# Shaping a nanobody against an HxlR-type helix-turn-helix protein

The binder covers a mostly helical surface of an HTH hxlR-type domain-containing protein from Bacteroidota. The surface includes a patch of hydrophobic side chains, bordered by polar and positively charged ones.

The target sequence is: METSIQKVTSKGINLKDALPNASDYTECTKHLLPLMDTMDLLSGRWKFVILLALWFGGRMRFKEIQRNIPKITGKVLSKELKDLEEHGILTRTVYDTSPVSVVYELTTYGKTLDKVILALREWGVNHRKKVLSK

The starting nanobody is: QVQLQESGGGLVQAGGSLRLSCAASGTPIIFFDMGWYRQAPGKERELVAGITPKRETNYADSVKSRFTISRDNAKNTVYLQMNSLKPEDTAVYYCAAEAFFDPEELYWGQGTQVTVSS

Co-folded model of the target and the binder:
């Protein structure tokens, strides 16, 4: 219920005094940063498909994910999984087995993207109907 | 694209059980809504059970509590467990698939006959 946005800055801060006019310029772009960060996170052809595979399929090993996404290469999948892990969207857990077993799973935080995915689906389905009905 | 092959139908006495399988090929079903429909002679095809990619299920009232749909994405297969069968369950049972992100068409299997004798 608390918004946490306001504080971190007010404490040790101070400062932005060294950038007097830059604040106006920066202020014009600040309100876009959340959207831009989201777009950076979700950019590329594969991130949504990987998220959906884990959201629908649950915990999976690398090859299980790859099998569910036709045409993705192992190199691309590895790169995308690493990026999503670094953003806290999924976890990579190594199990001490023979051979070693590596399992991927969405975090609780990563699962909060479900509403974004569903909104994109709803809009895309409607848009496709519009385009095909002409 | 998606090819669906049903199996497990046959003749069974009332009160008995059958398990239908639907093996999918051509694409992974993880992104598909899957379902079972049935069509008795002289009647329209009706939805019996459906299961979403998130494994949320729905059932026709006439089969609720007796039938259970499930999916195994690793085997690319959907199942219909049919218990406490009644003669009115006699029909050709069809597996169906619909892509979650492209819900315009259903893909159909060839069907499997289920006959329940009294």
């Amino acid at each position: 219920m608390e918004t946490s946005i306001q504080k971190v800055t007010s404490k040790g801060i101070n400062l932005k005094d060294a950038l007097p006019n830059a604040s106006d310029y920066t202020e014009c772009t600040k309100h876009l940063l959340p959207l831009m960060d989201t777009m950076d996170l979700l950019s590329g052809r594969w991130k949504f498909v990987i998220l959906l595979a884990l959201w629908f399929g649950g915990r999976m090993r690398f090859k299980e994910i790859q099998r569910n996404i036709p045409k993705i290469t192992g190199k691309v999948l590895s790169k995308e999984l690493k990026d999503l892990e670094e953003h806290g969207i999924l976890t990579r857990t190594v199990y001490d087995t023979s051979p070693v077993s590596v399992v991927y799973e969405l975090t609780t935080y990563g699962k909060t993207l479900d509403k974004v995915i569903l909104a994109l689906r709803e809009w895309g389905v409607n848009h496709r109907k519009k385009v095909l009905s002409k | 694209q998606v090819q669906l092959q049903e199996s497990g139908g046959g003749l069974v006495q009332a009160g008995g059980s059958l398990r239908l399988s639907c093996a999918a090929s051509g694409t992974p079903i993880i992104f598909f809504d899957m379902g079972w429909y049935r069509q008795a002679p002289g009647k329209e095809r009706e939805l019996v059970a459906g299961i979403t990619p998130k494994r949320e299920t729905n059932y026709a009232d006439s089969v609720k509590s007796r039938f259970t749909i499930s999916r195994d994405n690793a085997k690319n297969t959907v199942y219909l467990q049919m218990n406490s069968l009644k003669p009115e369950d006699t029909a050709v049972y069809y597996c169906a698939a619909e892509a979650f992100f492209d819900p315009e068409e259903l893909y159909w299997g060839q069907g499997t006959q289920v006959t329940v004798s009294s």

Both chains are numbered sequentially, with no antibody numbering scheme. All structures and binding effects here are computed, not measured. Each step alters the template, meaning the best design so far, and is compared with it.

## 1. What does F100->D do?

The binder's F100, in CDR3, rests against target F56, L118 and R121, and its backbone hydrogen-bonds to R121. With aspartate there, computed binding drops sharply, and the template stays as it is. The variant cannot be placed reliably on the target. Although an acid might pair with R121, a small charged group is probably a poor replacement for a ring beside hydrophobic residues.

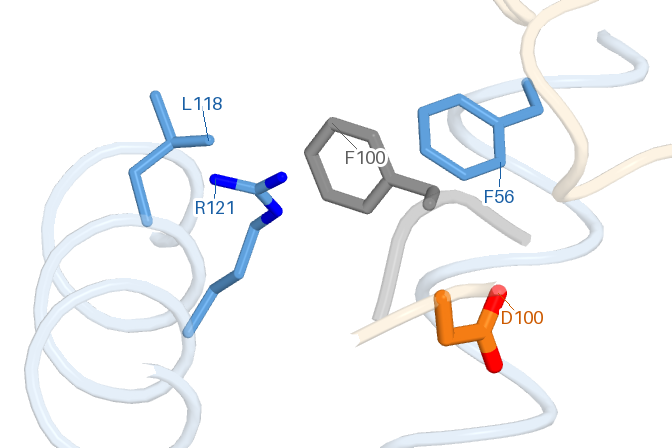
F100->D, overlaid on the template's pose near target F56, L118 and R121, with the old side chain gray, the new one orange and target residues blue. Each close-up shows one of several predicted models, with close polar atoms joined by dashes; the description keeps to bonds found in a majority of the models.

## 2. How does P28->R/I30->L fare?

In CDR1, P28 touches target N68 and P70, while I30 touches A53, F56, G57 and N68. The modelled interface improves, and both substitutions enter the template.

R28 hydrogen-bonds to N68 and lies along target R67, despite their shared positive charge. L30 keeps the isoleucine's partners except G57, and binder F101 gains target I117. The new hydrogen bond may help, but the two substitutions cannot be credited separately.

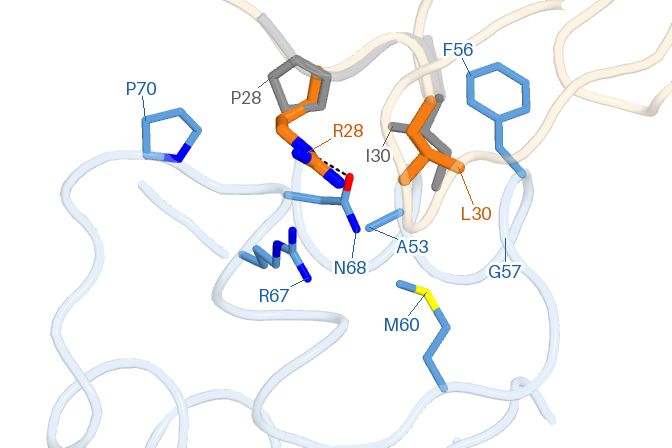
P28->R/I30->L with target A53, F56, G57, M60, R67, N68 and P70.

## 3. What comes of F31->Y/F100->Y?

Each substitution adds a hydroxyl to a ring. CDR1's F31 meets target V49, L52, A53, F56 and N68, and F100 meets F56, L118 and R121. Predicted affinity is lower, so neither is kept.

Y31 gains a hydrogen bond to the N68 backbone but loses V49, and Y100 loses L118. Both rings give up a hydrophobic neighbor, suggesting that a polar tip is awkward in at least one of these sites.

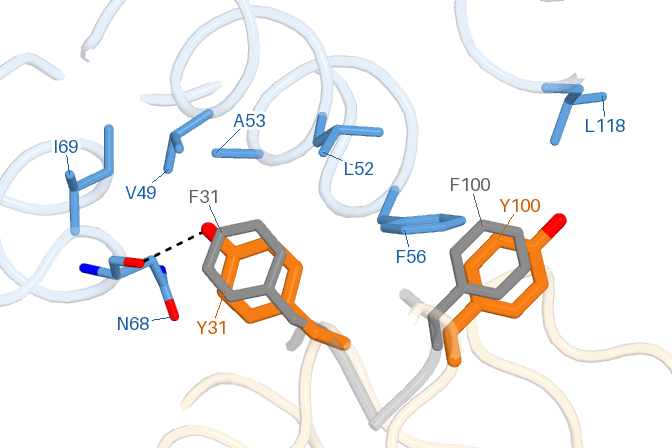
F31->Y/F100->Y with target V49, L52, A53, F56, N68, I69 and L118.

## 4. What is the effect of K54->M/P103->S?

K54, in CDR2, touches target F56 and hydrogen-bonds to the backbone of W55. P103, in CDR3, leans on target V125. The variant scores below the template and is set aside.

M54 still reaches F56 but cannot donate the hydrogen bond. S103 makes no lasting contact, and binder F101 loses I117. The missing bond, a looser CDR3 or both could be responsible.

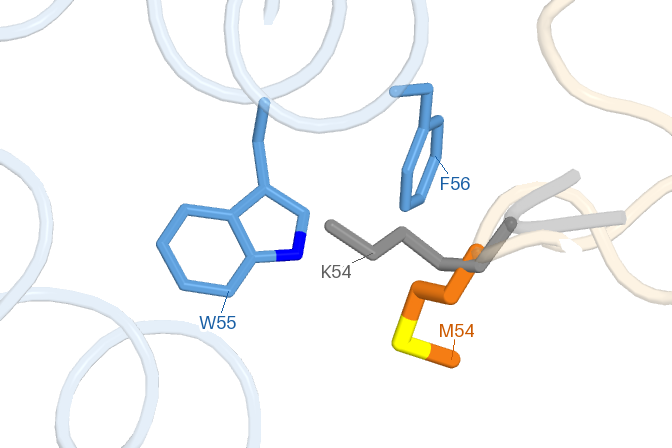
K54->M with target W55 and F56.

## 5. What happens with F100->W?

The phenylalanine beside target F56, L118 and R121 becomes a larger aromatic residue. Computed binding goes up, and W100 joins the template.

Tryptophan keeps those contacts and the backbone hydrogen bond to R121, and also reaches target L52, W55 and I117. Its neighbor F101 loses I117 and R121. The broader ring probably fills the space between the target's helices more fully, outweighing that loss.

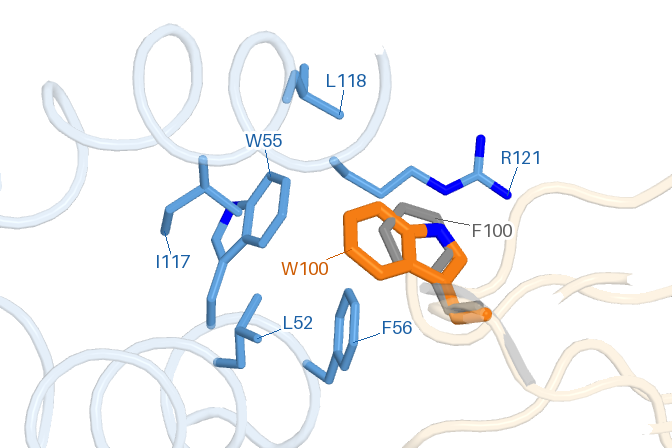
F100->W with target L52, W55, F56, I117, L118 and R121.

## 6. Where does L30->I/W100->F lead?

This step restores two starting residues. L30 touches target A53, F56 and N68, while W100 extends from L52, W55 and F56 to I117, L118 and R121. The modelled interface deteriorates, so L30 and W100 remain.

I30 trades F56 for G57. F100 gives up L52, W55 and I117, although F101 recovers I117 and R121. Given step 5, losing tryptophan likely explains at least part of the decline, leaving the role of position 30 open.

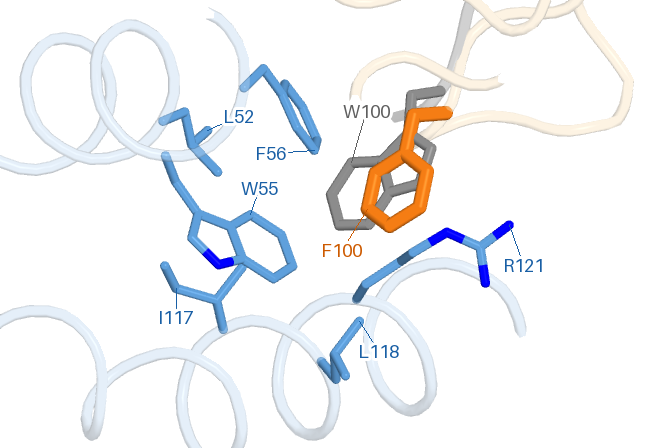
W100->F with target L52, W55, F56, I117, L118 and R121.

## 7. How does the interface respond to F31->L/K54->N?

In the template, F31 sits against target V49, L52, A53 and F56, and K54 against W55 and F56. Predicted affinity is much lower, and the pair is dropped.

L31 loses V49, N54 loses W55, and the nanobody settles in a different position. R28's hydrogen bond to N68 disappears, as do W100's contacts with W55 and I117. New contacts, including a salt bridge from binder E105 to target K71, do not compensate. The smaller side chains may no longer hold the loops in place.

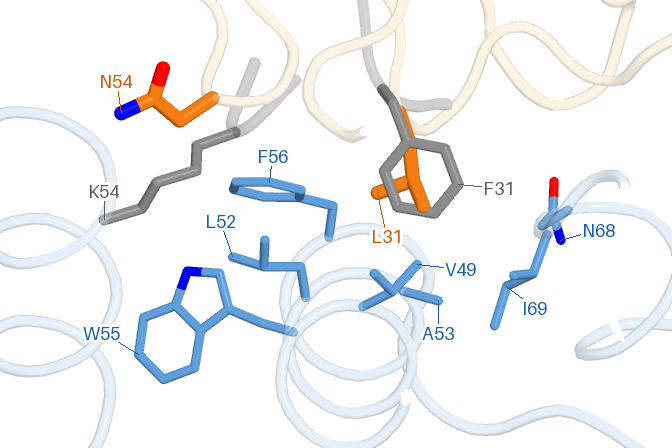
F31->L/K54->N with target V49, L52, A53, W55, F56, N68 and I69.

## 8. What does P53->R bring?

P53, in CDR2, lies against the ring of target F56. The arginine variant scores far below the template, which keeps its proline. No dependable binding arrangement emerges, so contacts cannot explain the result. Proline may shape the loop, or a long positive side chain may be unwelcome near target R121.

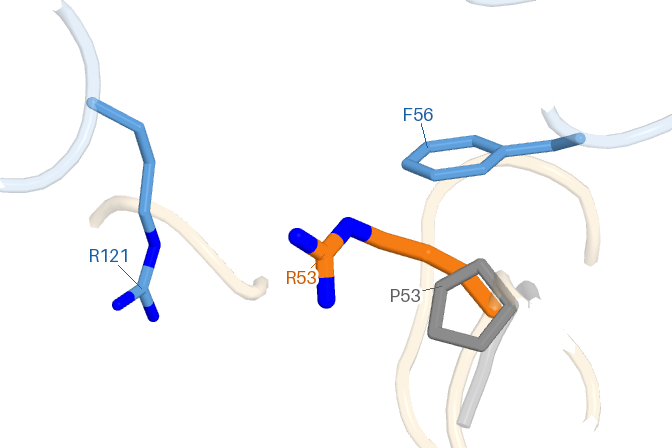
P53->R, overlaid on the template's pose near target F56 and R121.

## 9. What follows from K54->T/F101->W?

K54 touches target W55 and F56, and CDR3's F101 touches L52. Computed binding falls steeply, and the template is unchanged.

T54 retains only F56, while W101 leaves L52 and merely grazes V125. Threonine may be too short, or the larger ring may fail to settle here; this step cannot separate the two.

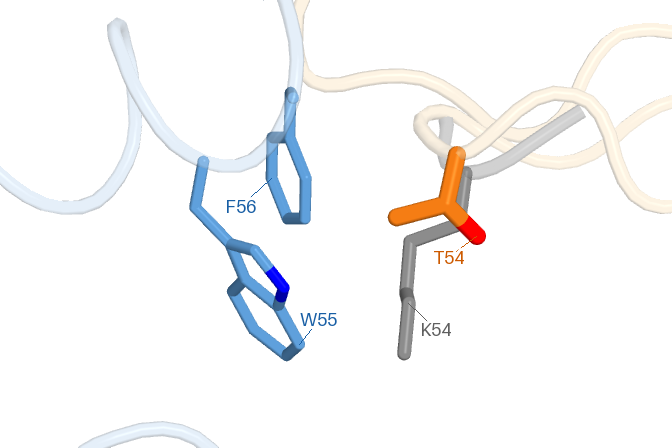
K54->T with target W55 and F56.

## 10. What difference does F31->T make?

F31 covers the target's hydrophobic cluster of V49, L52, A53 and F56. With threonine in its place, the modelled interface deteriorates badly, so F31 stays. The prediction yields no trustworthy placement of the binder. A small, partly polar side chain probably leaves too much of the cluster uncovered.

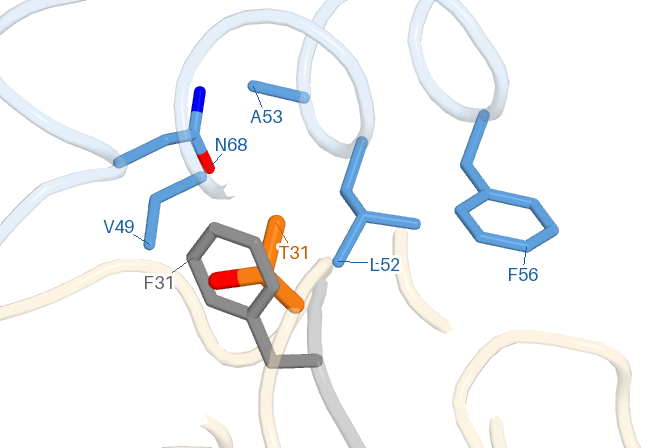
F31->T with target V49, L52, A53, F56 and N68.

## 11. How does R28->S/D102->P turn out?

R28 lies along target R67 and hydrogen-bonds to N68, while CDR3's D102 forms a salt bridge with target R128. This variant scores far below the template and is discarded.

S28 preserves the bond to N68 but loses R67, and P102 has no consistent partner. Binder E104 gains a salt bridge to target K129, while W100 loses I117. The broken R128 bridge and a proline constraining CDR3 are plausible causes, though serine may contribute.

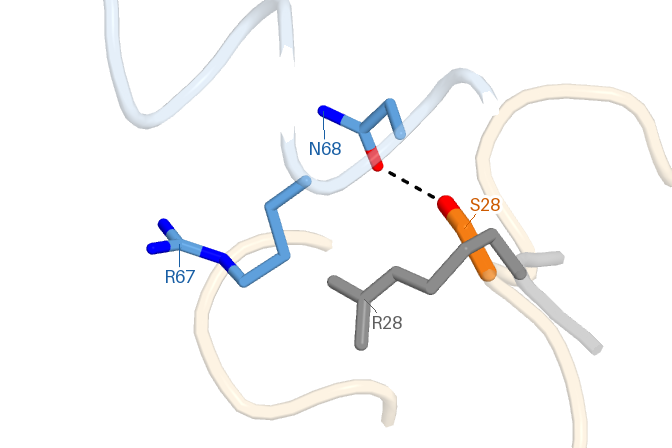
R28->S with target R67 and N68.

## 12. What results from F31->W/K54->R?

Both side chains grow: F31 against target V49, L52, A53 and F56, and K54 against W55 and F56. Predicted affinity is higher, and the pair is carried forward.

Both keep their partners. W31 adds a hydrogen bond to the N68 backbone, R54 makes one to the W55 backbone, and binder F101 regains R121. Unlike tyrosine in step 3, tryptophan bonds to N68 while holding V49. Adding polar bonds without losing hydrophobic cover probably helps, though each substitution's share is unknown.

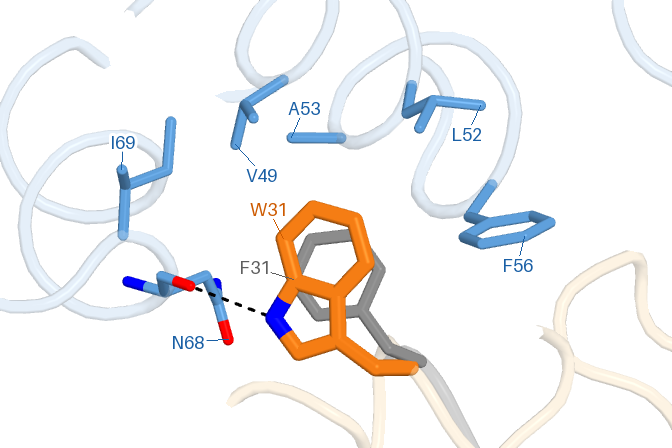
F31->W with target V49, L52, A53, F56, N68 and I69.

## 13. What does R54->N change?

R54 rests on target W55 and F56 and hydrogen-bonds to the W55 backbone. Computed binding goes down with asparagine, so arginine is retained. N54 touches both aromatic residues but lacks the hydrogen bond, probably because it is too short to reach.

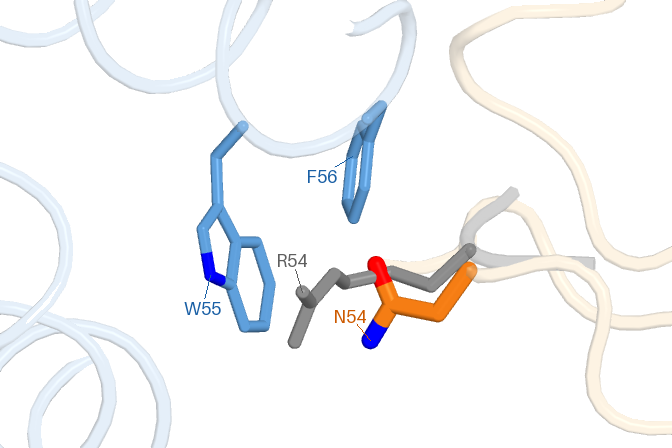
R54->N with target W55 and F56.

## 14. What happens with R28->K/P103->S?

R28 engages target R67 and N68, and P103 touches V125. Predicted affinity is far lower, and neither substitution is adopted.

K28 still touches N68 but loses the hydrogen bond and the R67 contact, so charge alone does not reproduce arginine's interactions. S103 only brushes V125, while W100 picks up L52. Serine at 103 also accompanied the decline in step 4, which casts suspicion on it without isolating it.

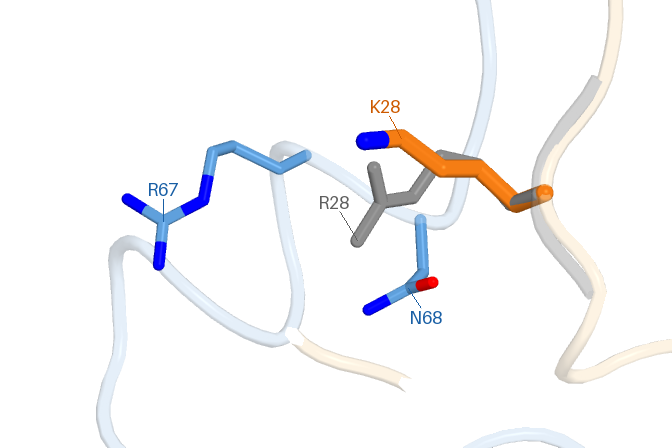
R28->K with target R67 and N68.

## 15. How does F101->W fare?

F101 now touches target L52, F56 and R121. With tryptophan, computed binding is about the same, and the template keeps F101.

W101 holds L52 and R121 and exchanges F56 for F48, I117 and L120, so a wider reach need not raise predicted affinity. This tolerance points toward T54 as the problem in step 9, although that template differed and W101 sat elsewhere.

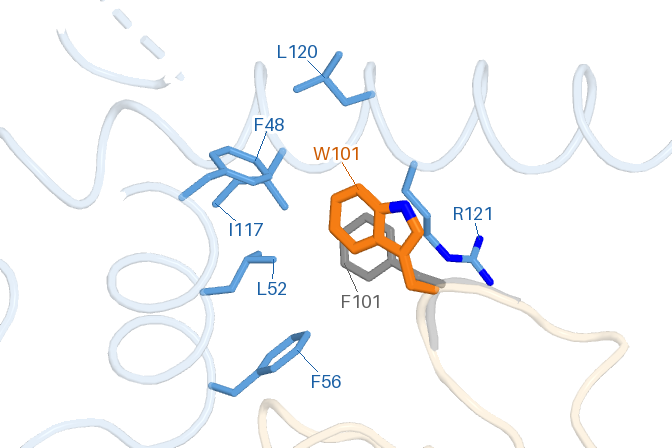
F101->W with target F48, L52, F56, I117, L120 and R121.

## What does this target want from a binder?

The best design comes from step 12 and carries P28->R/I30->L/F31->W/K54->R/F100->W. It scores far above the starting nanobody, and its interface is modelled with confidence.

Its sequence is: QVQLQESGGGLVQAGGSLRLSCAASGTRILWFDMGWYRQAPGKERELVAGITPRRETNYADSVKSRFTISRDNAKNTVYLQMNSLKPEDTAVYYCAAEAWFDPEELYWGQGTQVTVSS

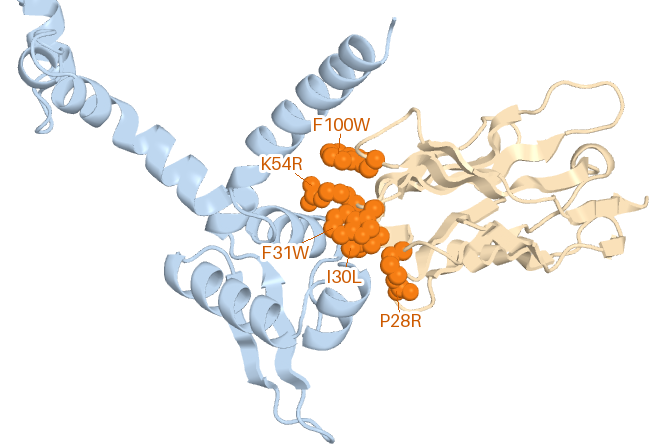
The final complex, with the target pale blue, the binder pale orange and side chains that differ from the start shown as orange spheres.

The predictions favor large aromatic residues over the target's hydrophobic center. Binder W31 covers V49, L52, A53 and F56, while W100 spans W55, F56, I117, L118 and R121. Position 101 accepts phenylalanine or tryptophan in this design, and L30 and P53 help surround target F56.

Around that center, they favor long hydrogen-bond donors: binder R28 for target N68, and R54 and R55 for the backbones of W55 and F56. The framework's A74 adds a backbone hydrogen bond to target R67. In CDR3, the favored design keeps an acid at 102 opposite target R128 and proline at 103 against V125, though neither was tested alone.

The predictions argue most clearly against a small polar residue at 31, an acid at 100, arginine at 53 and a short side chain such as asparagine at 54.